The target was YjgA, a ribosome-associated protein from Piscirickettsia. The site was a largely helical surface where acidic side chains lay beside a hydrophobic patch, and the binder was a 119-residue nanobody, numbered here sequentially and not by an antibody scheme.

The target sequence used was: MQEDNEFDYKSKSQVKRELLEITVIAEQLILLTEIQIKKIPLADHILAQVAKGRKLSKIARKRHIQYVSKLLRNEDNLSEIIGAFEKIRK

The starting nanobody was: QLQLVESGGGLVQPGGSLRLSCEASGFTVSIQTMYWYRQAPGKQRELVAFIDPRGSTDYADSVKGRFTISRDNAKNTVYLQMNSLRPEDTAIYYCAKNGYKKGSSSLYWGKGTPVTVSS

Here is the predicted structure of the unmutated complex.
């Protein structure tokens, strides 16, 4: 009997931990170079927000990272985005 | 290709210590929540501990004060230091992480490393 399955069920704790993981990725996307970011399959509106985040002060950037994280969470290709990001970080 | 390889299990006397290692490849442990689970014979897998990307940790009540999860980002490795081991800690120990498949919250599991606590 499998303990994990592919059907959609998530505890509140799992959702919270996934959000943190995505937020960390959003934070690090803002630090990437233009060349690096182009290798990640980000939608244009998310690319614009990443570029905006690089120009923000430390406090404003922190709030902006949360917004980028929310956009990423809603993307159909999130797993591809994470995979591409991991290749760049290696 | 993602891979999790646990090691460090073995036979130990009650009160003894073991350190388990989970070496990861294909992803970065420092940006993922990493988990240790265990499965005793005839029982369901249960969460033992986790460490999140910010370094925050938590533990099952049955292991608090005895087990410590940590990581070495340079080696892309997660550890479980197990002290004051008891016979009820006997299990196969698994390293795990979240999967990001749309519509799914499946965990990605390692192969497991057996731990036996017995006199």
């Amino acid at each position: 009997m499998q303990e994990d399955n592919e059907f959609d069920y998530k505890s509140k704790s799992q959702v919270k931990r996934e959000l943190l993981e995505i937020t960390v990725i959003a934070e690090q996307l803002i630090l990437l170079t233009e060349i690096q970011i182009k290798k990640i399959p980000l939608a244009d509106h998310i690319l614009a927000q990443v570029a905006k985040g690089r120009k923000l002060s430390k406090i404003a950037r922190k709030r902006h990272i949360q917004y980028v994280s929310k956009l990423l969470r809603n993307e159909d290709n999130l797993s591809e985005i994470i995979g591409a990001f991991e290749k760049i970080r290696k | 290709q993602l891979q999790l390889v646990e090691s460090g299990g073995g036979l130990v006397q009650p009160g003894g210590s073991l350190r388990l290692s989970c070496e990861a490849s294909g992803f970065t442990v420092s940006i993922q929540t990493m988990y240790w689970y265990r499965q005793a014979p005839g029982k369901q897998r249960e969460l033992v501990a986790f460490i999140d990307p910010r370094g925050s940790t938590d533990y099952a009540d049955s292991v608090k004060g005895r087990f410590t999860i940590s990581r070495d980002n340079a080696k892309n490795t997660v550890y479980l230091q197990m002290n004051s081991l008891r016979p009820e800690d006997t299990a196969i120990y698994y390293c795990a992480k979240n999967g990001y498949k749309k519509g799914s919250s499946s965990l990605y599991w390692g192969k497991g490393t057996p731990v036996t606590v017995s006199s």

Every structure, and every verdict on whether binding rose or fell, came from computation and not from measurement.

In the starting model, the target's Glu21 took hydrogen bonds from the binder's Thr33 in CDR1 and Asn98 and Tyr100 in CDR3. CDR1 also reached the target's Val24, Phe85 and Glu86, while CDR2 lay over its Arg17 and Leu20. Each candidate was made from the best design so far, the parent.

The first candidate changed Ser30 to Gly in CDR1, where the serine only grazed the target's Arg89. The thing to know about this swap is that it weakened the predicted interaction. No reliable pose emerged, and so slight a contact explained little, though glycine may have made the loop too flexible.

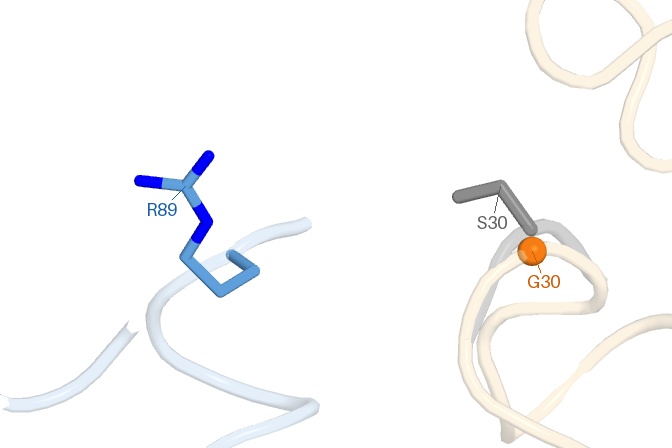
Ser30 to Gly beside the target's Arg89, with the old side chain gray, the new one orange and target residues blue. Throughout, dashed lines are the polar contacts of just the one model drawn; the description keeps to bonds found in a majority of the models.

Next came Gln32 to Asn, also in CDR1, where the glutamine brushed the target's Glu21, Ile82 and Glu86. The swap left the modelled hold on the target tighter, and this became the parent. Asn32 hydrogen-bonded to Glu86, and the binder's Lys102 gained packing against the target's Asp76. Being one methylene shorter probably placed the amide better for the carboxylate.

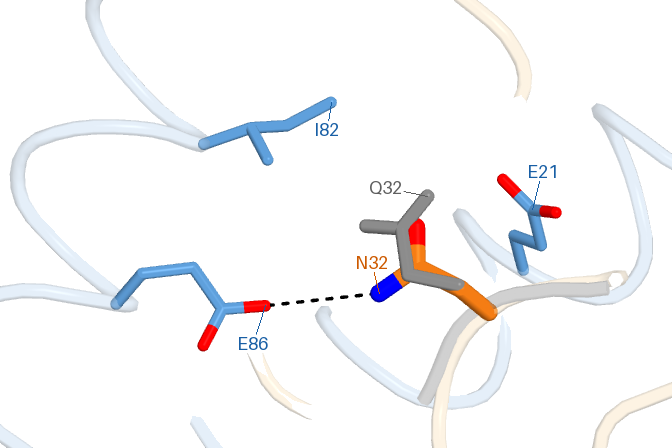
Gln32 to Asn, with the target's Glu21, Ile82 and Glu86.

Ile31 to Trp was then paired with Lys101 to Gly. Ile31, in CDR1, rested against the target's Val24, Phe85 and Arg89, while Lys101, in CDR3, had no lasting contact. The binder bearing both fell far short of the parent in the prediction and gave no trustworthy pose. The bulky indole, a loosened CDR3 or both could have been responsible.

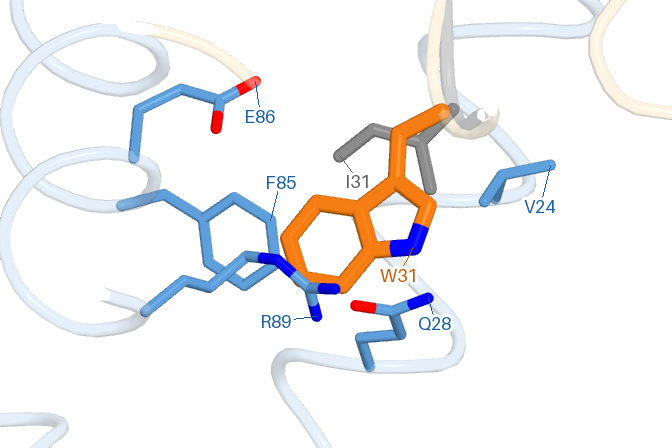
Ile31 to Trp laid onto the parent's pose, among the target's Val24, Gln28, Phe85, Glu86 and Arg89.

Another candidate combined Ile31 to Trp with Tyr100 to Phe. The isoleucine sat as before, and the tyrosine lay against the target's Glu18, Glu21, Ile22, Leu78, Ser79 and Ile82, hydrogen-bonding to Glu21. This variant seemed, by computation, to bind far less strongly than the parent, and could not be placed with confidence. Losing the tyrosine hydroxyl was a plausible cost, but its effect could not be separated from the tryptophan's.

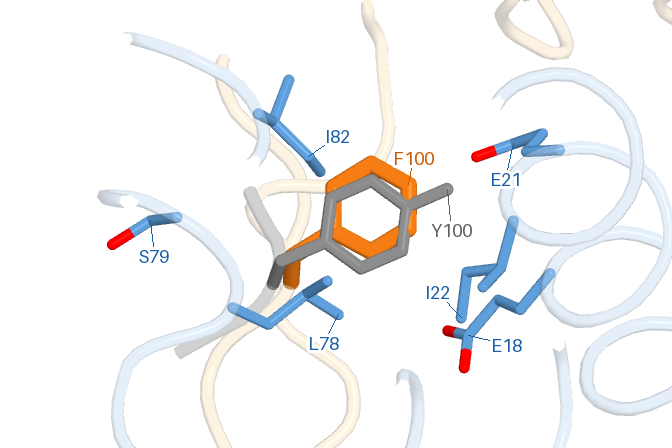
Tyr100 to Phe, with the target's Glu18, Glu21, Ile22, Leu78, Ser79 and Ile82.

Asn98 to Lys altered a CDR3 residue that touched the target's Glu18 and hydrogen-bonded to Glu21. Compared with the parent, it was predicted to reduce affinity sharply, and no dependable pose was found. A lysine beside two glutamates looked attractive on charge alone, but the position probably needed a short side chain with precise hydrogen-bond geometry.

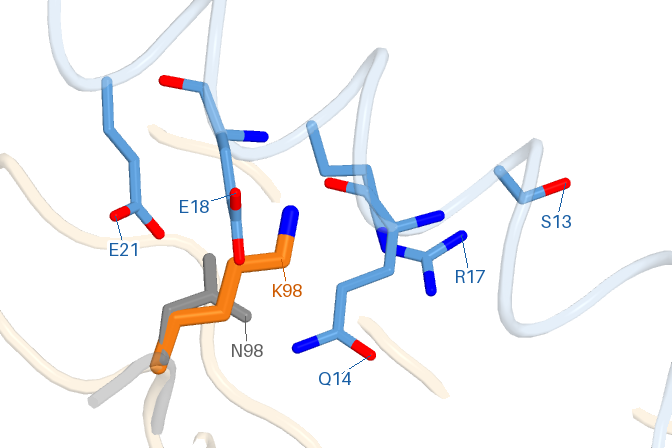
Asn98 to Lys laid onto the parent's pose, near the target's Gln14, Arg17, Glu18 and Glu21.

Thr28 to Val and Asn32 to Arg came together in CDR1. Both old side chains hydrogen-bonded to the target's Glu86, which Thr28 also held through a backbone bond. The pair strengthened the computed interaction and was carried forward. Arg32 formed a salt bridge with Glu86 and lay against Glu21, while Val28 kept the backbone bond and leaned on Glu86. The binder's Ser30 gained a hydrogen bond to the target's Arg89, though Thr33 lost one to Glu21 and Ile31 left Val24. A long cationic side chain seemed well suited to the space between two target glutamates, but this candidate alone could not apportion the gain.

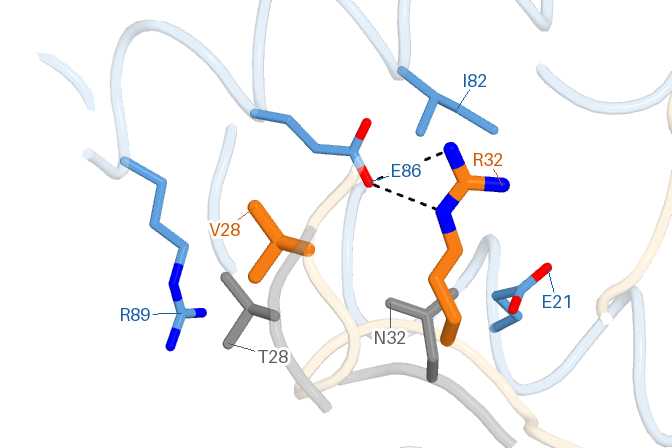
Thr28 to Val and Asn32 to Arg, with the target's Glu21, Ile82, Glu86 and Arg89.

Arg32 to Asn was then combined with Lys101 to Gly, replacing the salt-bridging arginine and a lysine with no stable partner on the target. These swaps left the modelled grip much looser than the parent's. Asn32 made only a hydrogen bond to the target's Glu86, Gly101 made no steady contact, and the binder's Tyr100 came away from the target's Leu78. The lost salt bridge was a likely cost, with the glycine's share unknown.

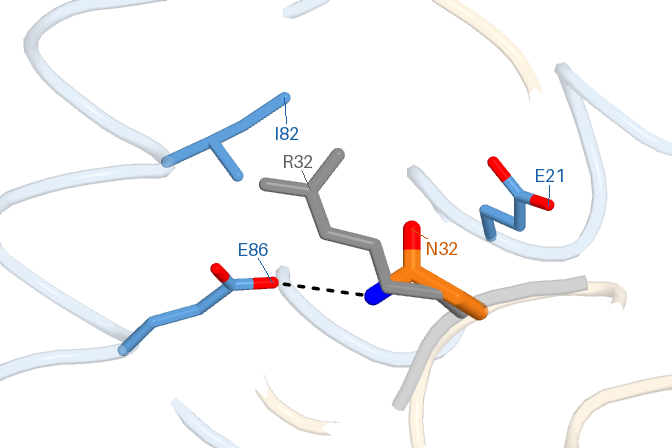
Arg32 to Asn, with the target's Glu21, Ile82 and Glu86.

The next candidate carried Val28 to Thr and Asn98 to Lys. Val28 held the target's Glu86, and in this parent Asn98 hydrogen-bonded to both Gln14 and Glu21. It underperformed the parent by a wide computed margin and had no convincing pose. That agreed with the earlier result for lysine alone, suggesting again that it could not stand in for the amide.

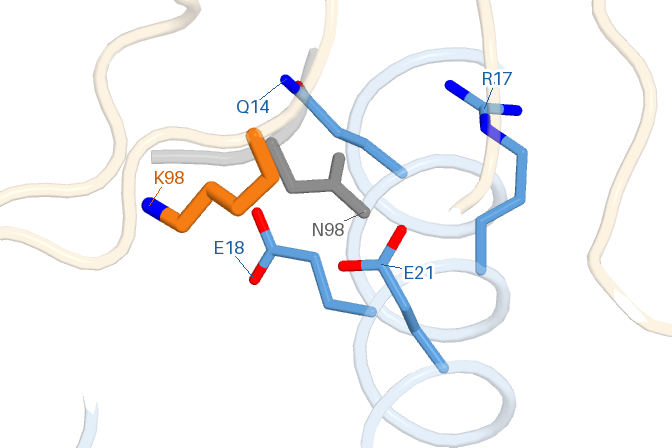
Asn98 to Lys, with the target's Gln14, Arg17, Glu18 and Glu21.

Ser106 to Pro changed a CDR3 residue that rested on the target's Lys10. In the calculation, this variant appeared to bind much more weakly than the parent, and its placement was uncertain. Proline restricts the backbone and removes an amide hydrogen, so it may have distorted the loop that presented Asn98 and Tyr100.

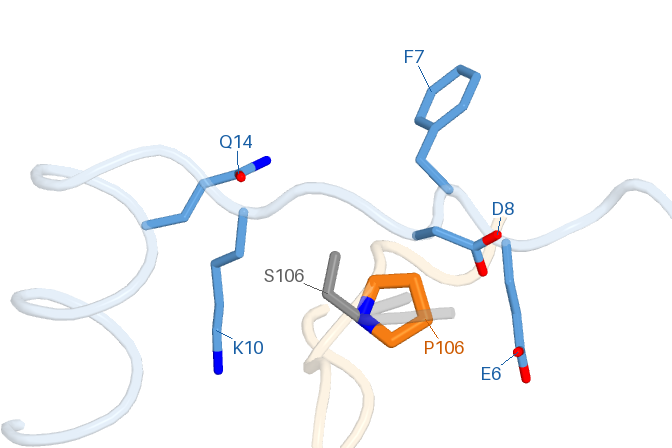
Ser106 to Pro, near the target's Glu6, Phe7, Asp8, Lys10 and Gln14.

Arg32 to Tyr with Tyr100 to Phe altered the binder's salt bridge to Glu86 and one of its hydrogen-bond donors to Glu21. The combination was predicted to lower affinity greatly. The pose shifted, with Tyr32 touching both target glutamates and hydrogen-bonding to Glu86. Phe100 stayed against the target's Glu21, Ile22 and Ile82, but lost Glu18, Leu78 and the hydrogen bond. Aromatic packing apparently did not make up for removing a charge and a hydroxyl together.

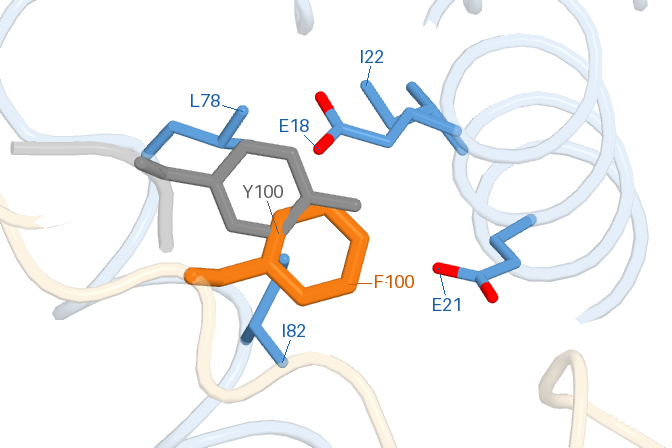
Tyr100 to Phe, with the target's Glu18, Glu21, Ile22, Leu78 and Ile82.

Val28 to Thr was also tried with Asn98 to Arg, the valine having touched the target's Glu86 and the asparagine its Gln14, Glu18 and Glu21. The upshot was a much weaker predicted interaction, without a reliable pose. Both lysine and arginine at position 98 had now appeared in poor candidates, perhaps because they crowded the interface or brought positive charge near the target's Arg17.

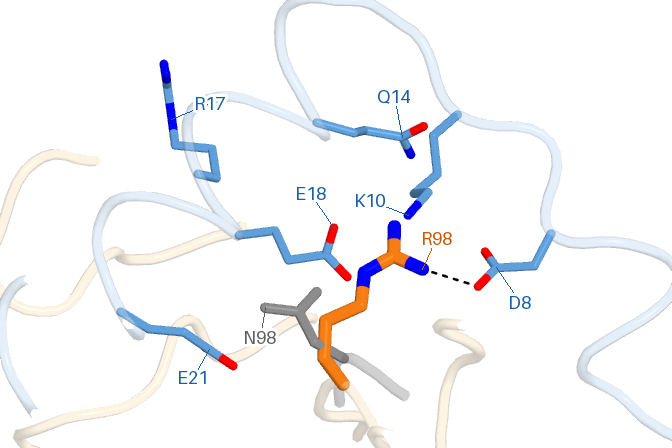
Asn98 to Arg, with target residues including Gln14, Arg17, Glu18 and Glu21.

Thr33 to Leu and Tyr35 to Asn followed in CDR1. Thr33 made a backbone hydrogen bond to the target's Glu21, while Tyr35 bonded to Gln14 and Arg17 and lay against the latter. The swaps left the computed hold looser than the parent's. In a shifted pose, Leu33 kept the backbone bond and touched the target's Gln14, Arg17 and Glu18, while Asn35 retained only the Gln14 bond. CDR2 gained contacts, but the binder's Asn98 lost Glu21, so the new packing may have come at the expense of more useful polar bonds.

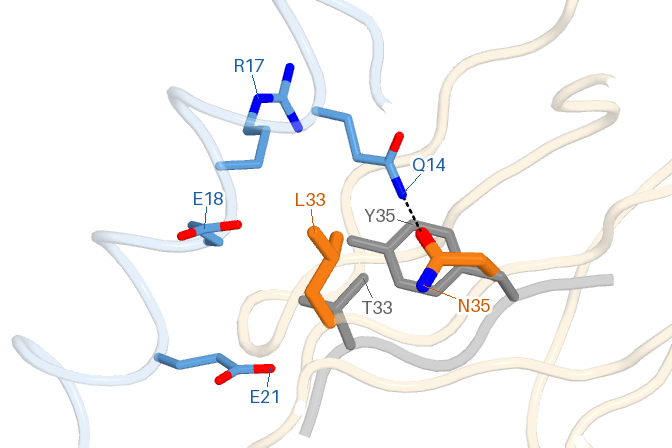
Thr33 to Leu and Tyr35 to Asn, with the target's Gln14, Arg17, Glu18 and Glu21.

Arg32 to Asn was then made alone, replacing the side chain that spanned the target's Glu21 and Glu86. This binder performed far below the parent in the prediction. Asn32 hydrogen-bonded to Glu86, and the binder's Ile31 and Thr33 recovered earlier contacts, while its Arg54 left the target's Val24. This isolated the arginine's contribution and suggested that its charge and reach were worth more than a neutral hydrogen bond.

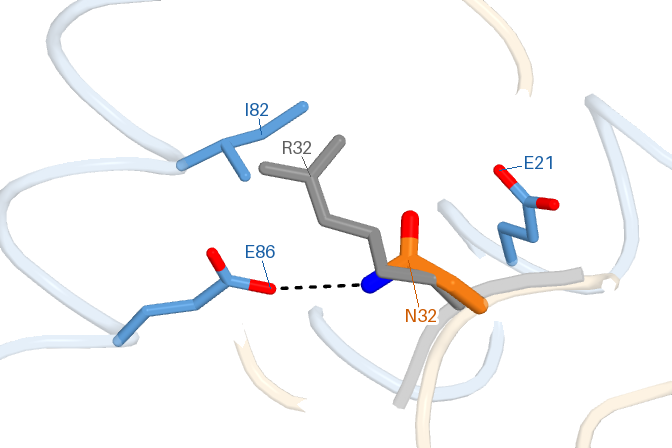
Arg32 to Asn, beside the target's Glu21, Ile82 and Glu86.

Asp58 to Leu changed a CDR2 residue with no persistent target contact. The variant was expected to bind far less strongly than the parent, and the model settled on no clear pose. The contacts did not explain this result.

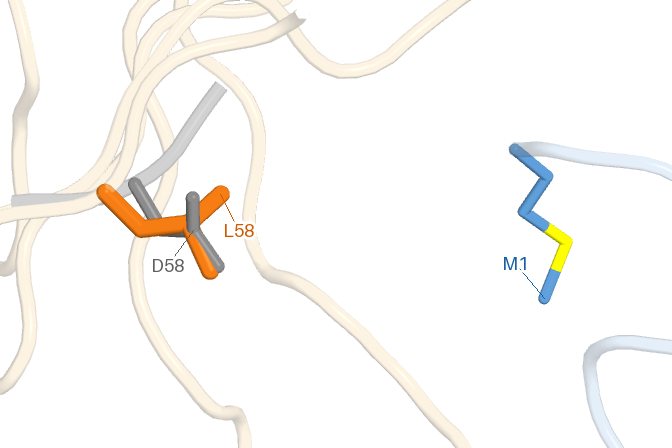
Asp58 to Leu, with the target's Met1.

Val28 to Thr was next paired with Ile31 to Trp. Val28 held the target's Glu86, and Ile31 now lay against Ile25, Phe85, Glu86 and Arg89. The pair was predicted to enhance affinity greatly and gave the new parent. Thr28 made the same contacts as the valine. Trp31 kept the isoleucine's partners, added the target's Val24 and Gln28, and hydrogen-bonded to the backbone of Arg89. The binder's Arg32 also reached the target's Ile82, although Ser30, Tyr35 and Arg54 each gave up a contact. A broad indole with an NH donor plausibly suited this hydrophobic patch and its polar rim, but neither swap was isolated. The earlier tryptophan candidates had carried Asn32 and a CDR3 swap, and either difference might explain their poor showing.

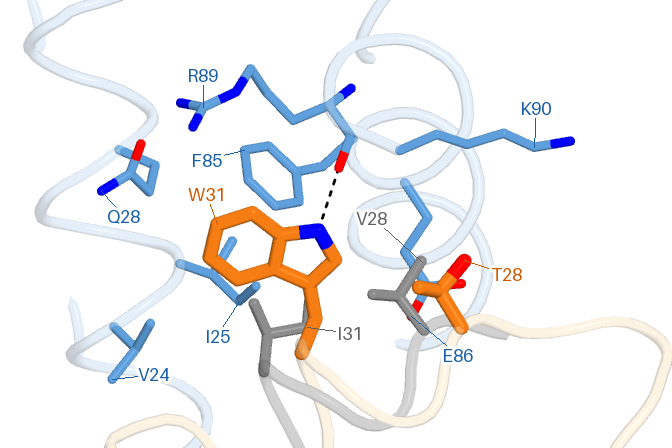
Ile31 to Trp and Val28 to Thr, with target residues including Val24, Ile25, Gln28, Phe85, Glu86 and Arg89.

Arg54 to Asn came with Ser106 to Arg. In this parent, Arg54 of CDR2 rested on the target's Val24 and formed a salt bridge with Glu27, while Ser106 had no steady partner. These swaps greatly weakened the modelled interaction and left no credible pose. Losing the salt bridge may have hurt, as may placing an arginine near the target's Lys10.

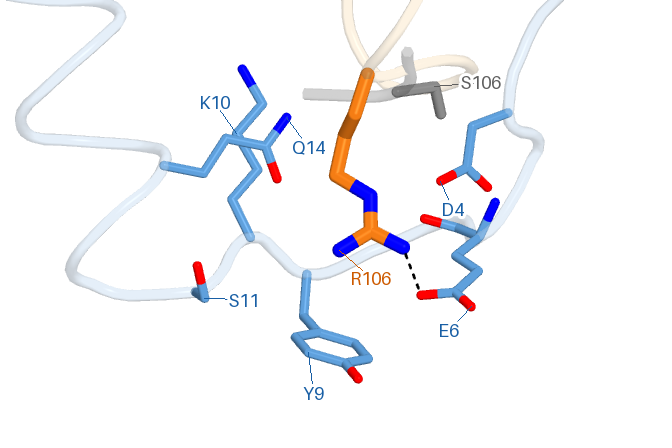
Ser106 to Arg, with target residues including Glu6, Tyr9, Lys10 and Gln14.

Phe27 to Lys changed a CDR1 residue that only skimmed the target's Glu86. It left the predicted hold much looser than the parent's. Lys27 touched the target's Gly83, and Arg32 gained a salt bridge to Glu21, but Thr28 lost its backbone bond to Glu86 and Trp31 came off Ile25 and Glu86. The phenylalanine had probably braced CDR1 from within.

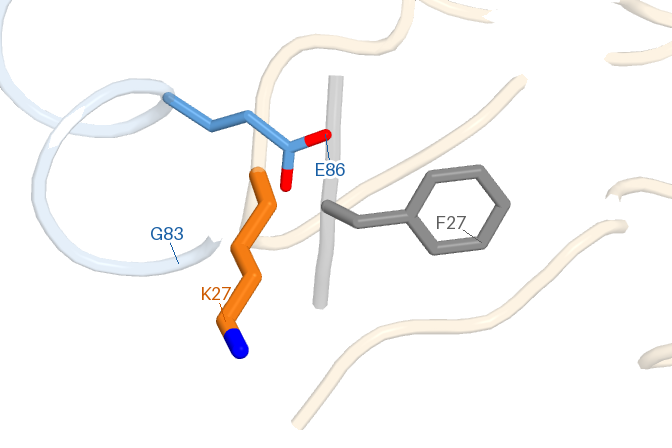
Phe27 to Lys, with the target's Gly83 and Glu86.

The best design was therefore the candidate made by Val28 to Thr and Ile31 to Trp. With position 28 restored, it differed from the start only by Ile31 to Trp and Gln32 to Arg. It was predicted to bind far better than the start, through a confidently modelled interface.

Its sequence was: QLQLVESGGGLVQPGGSLRLSCEASGFTVSWRTMYWYRQAPGKQRELVAFIDPRGSTDYADSVKGRFTISRDNAKNTVYLQMNSLRPEDTAIYYCAKNGYKKGSSSLYWGKGTPVTVSS

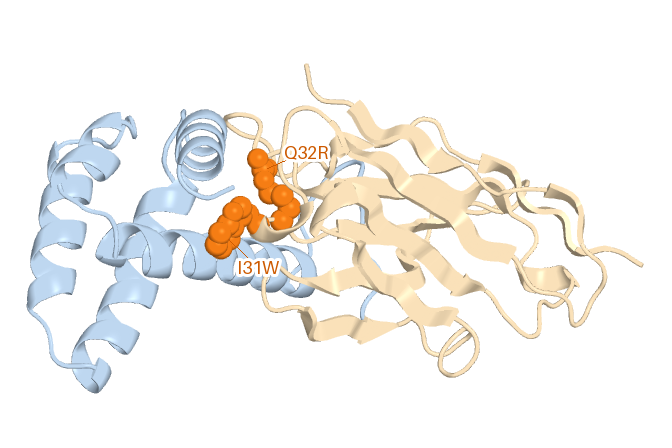
The final complex, with the target pale blue, the binder pale orange and the side chains that differ from the start as orange spheres.

The predictions favored a binder whose CDR1 offered arginine at 32 to the target's Glu86 and, in that company, tryptophan at 31 to the patch around Val24, Ile25 and Phe85. Either threonine or valine at 28 could keep the backbone bond to Glu86. Around the target's Glu21, they favored retaining the binder's Thr33, the compact amide of Asn98 and the hydroxyl-bearing ring of Tyr100, flanked by Tyr35 against the target's Gln14 and Arg17 and by Arg54 against its Glu27, though much of that evidence came from paired swaps. They disfavored long cations at 98, glycine at 30, proline at 106, lysine at 27 and leucine at 58, so even binder residues with little or no target contact could be costly to replace.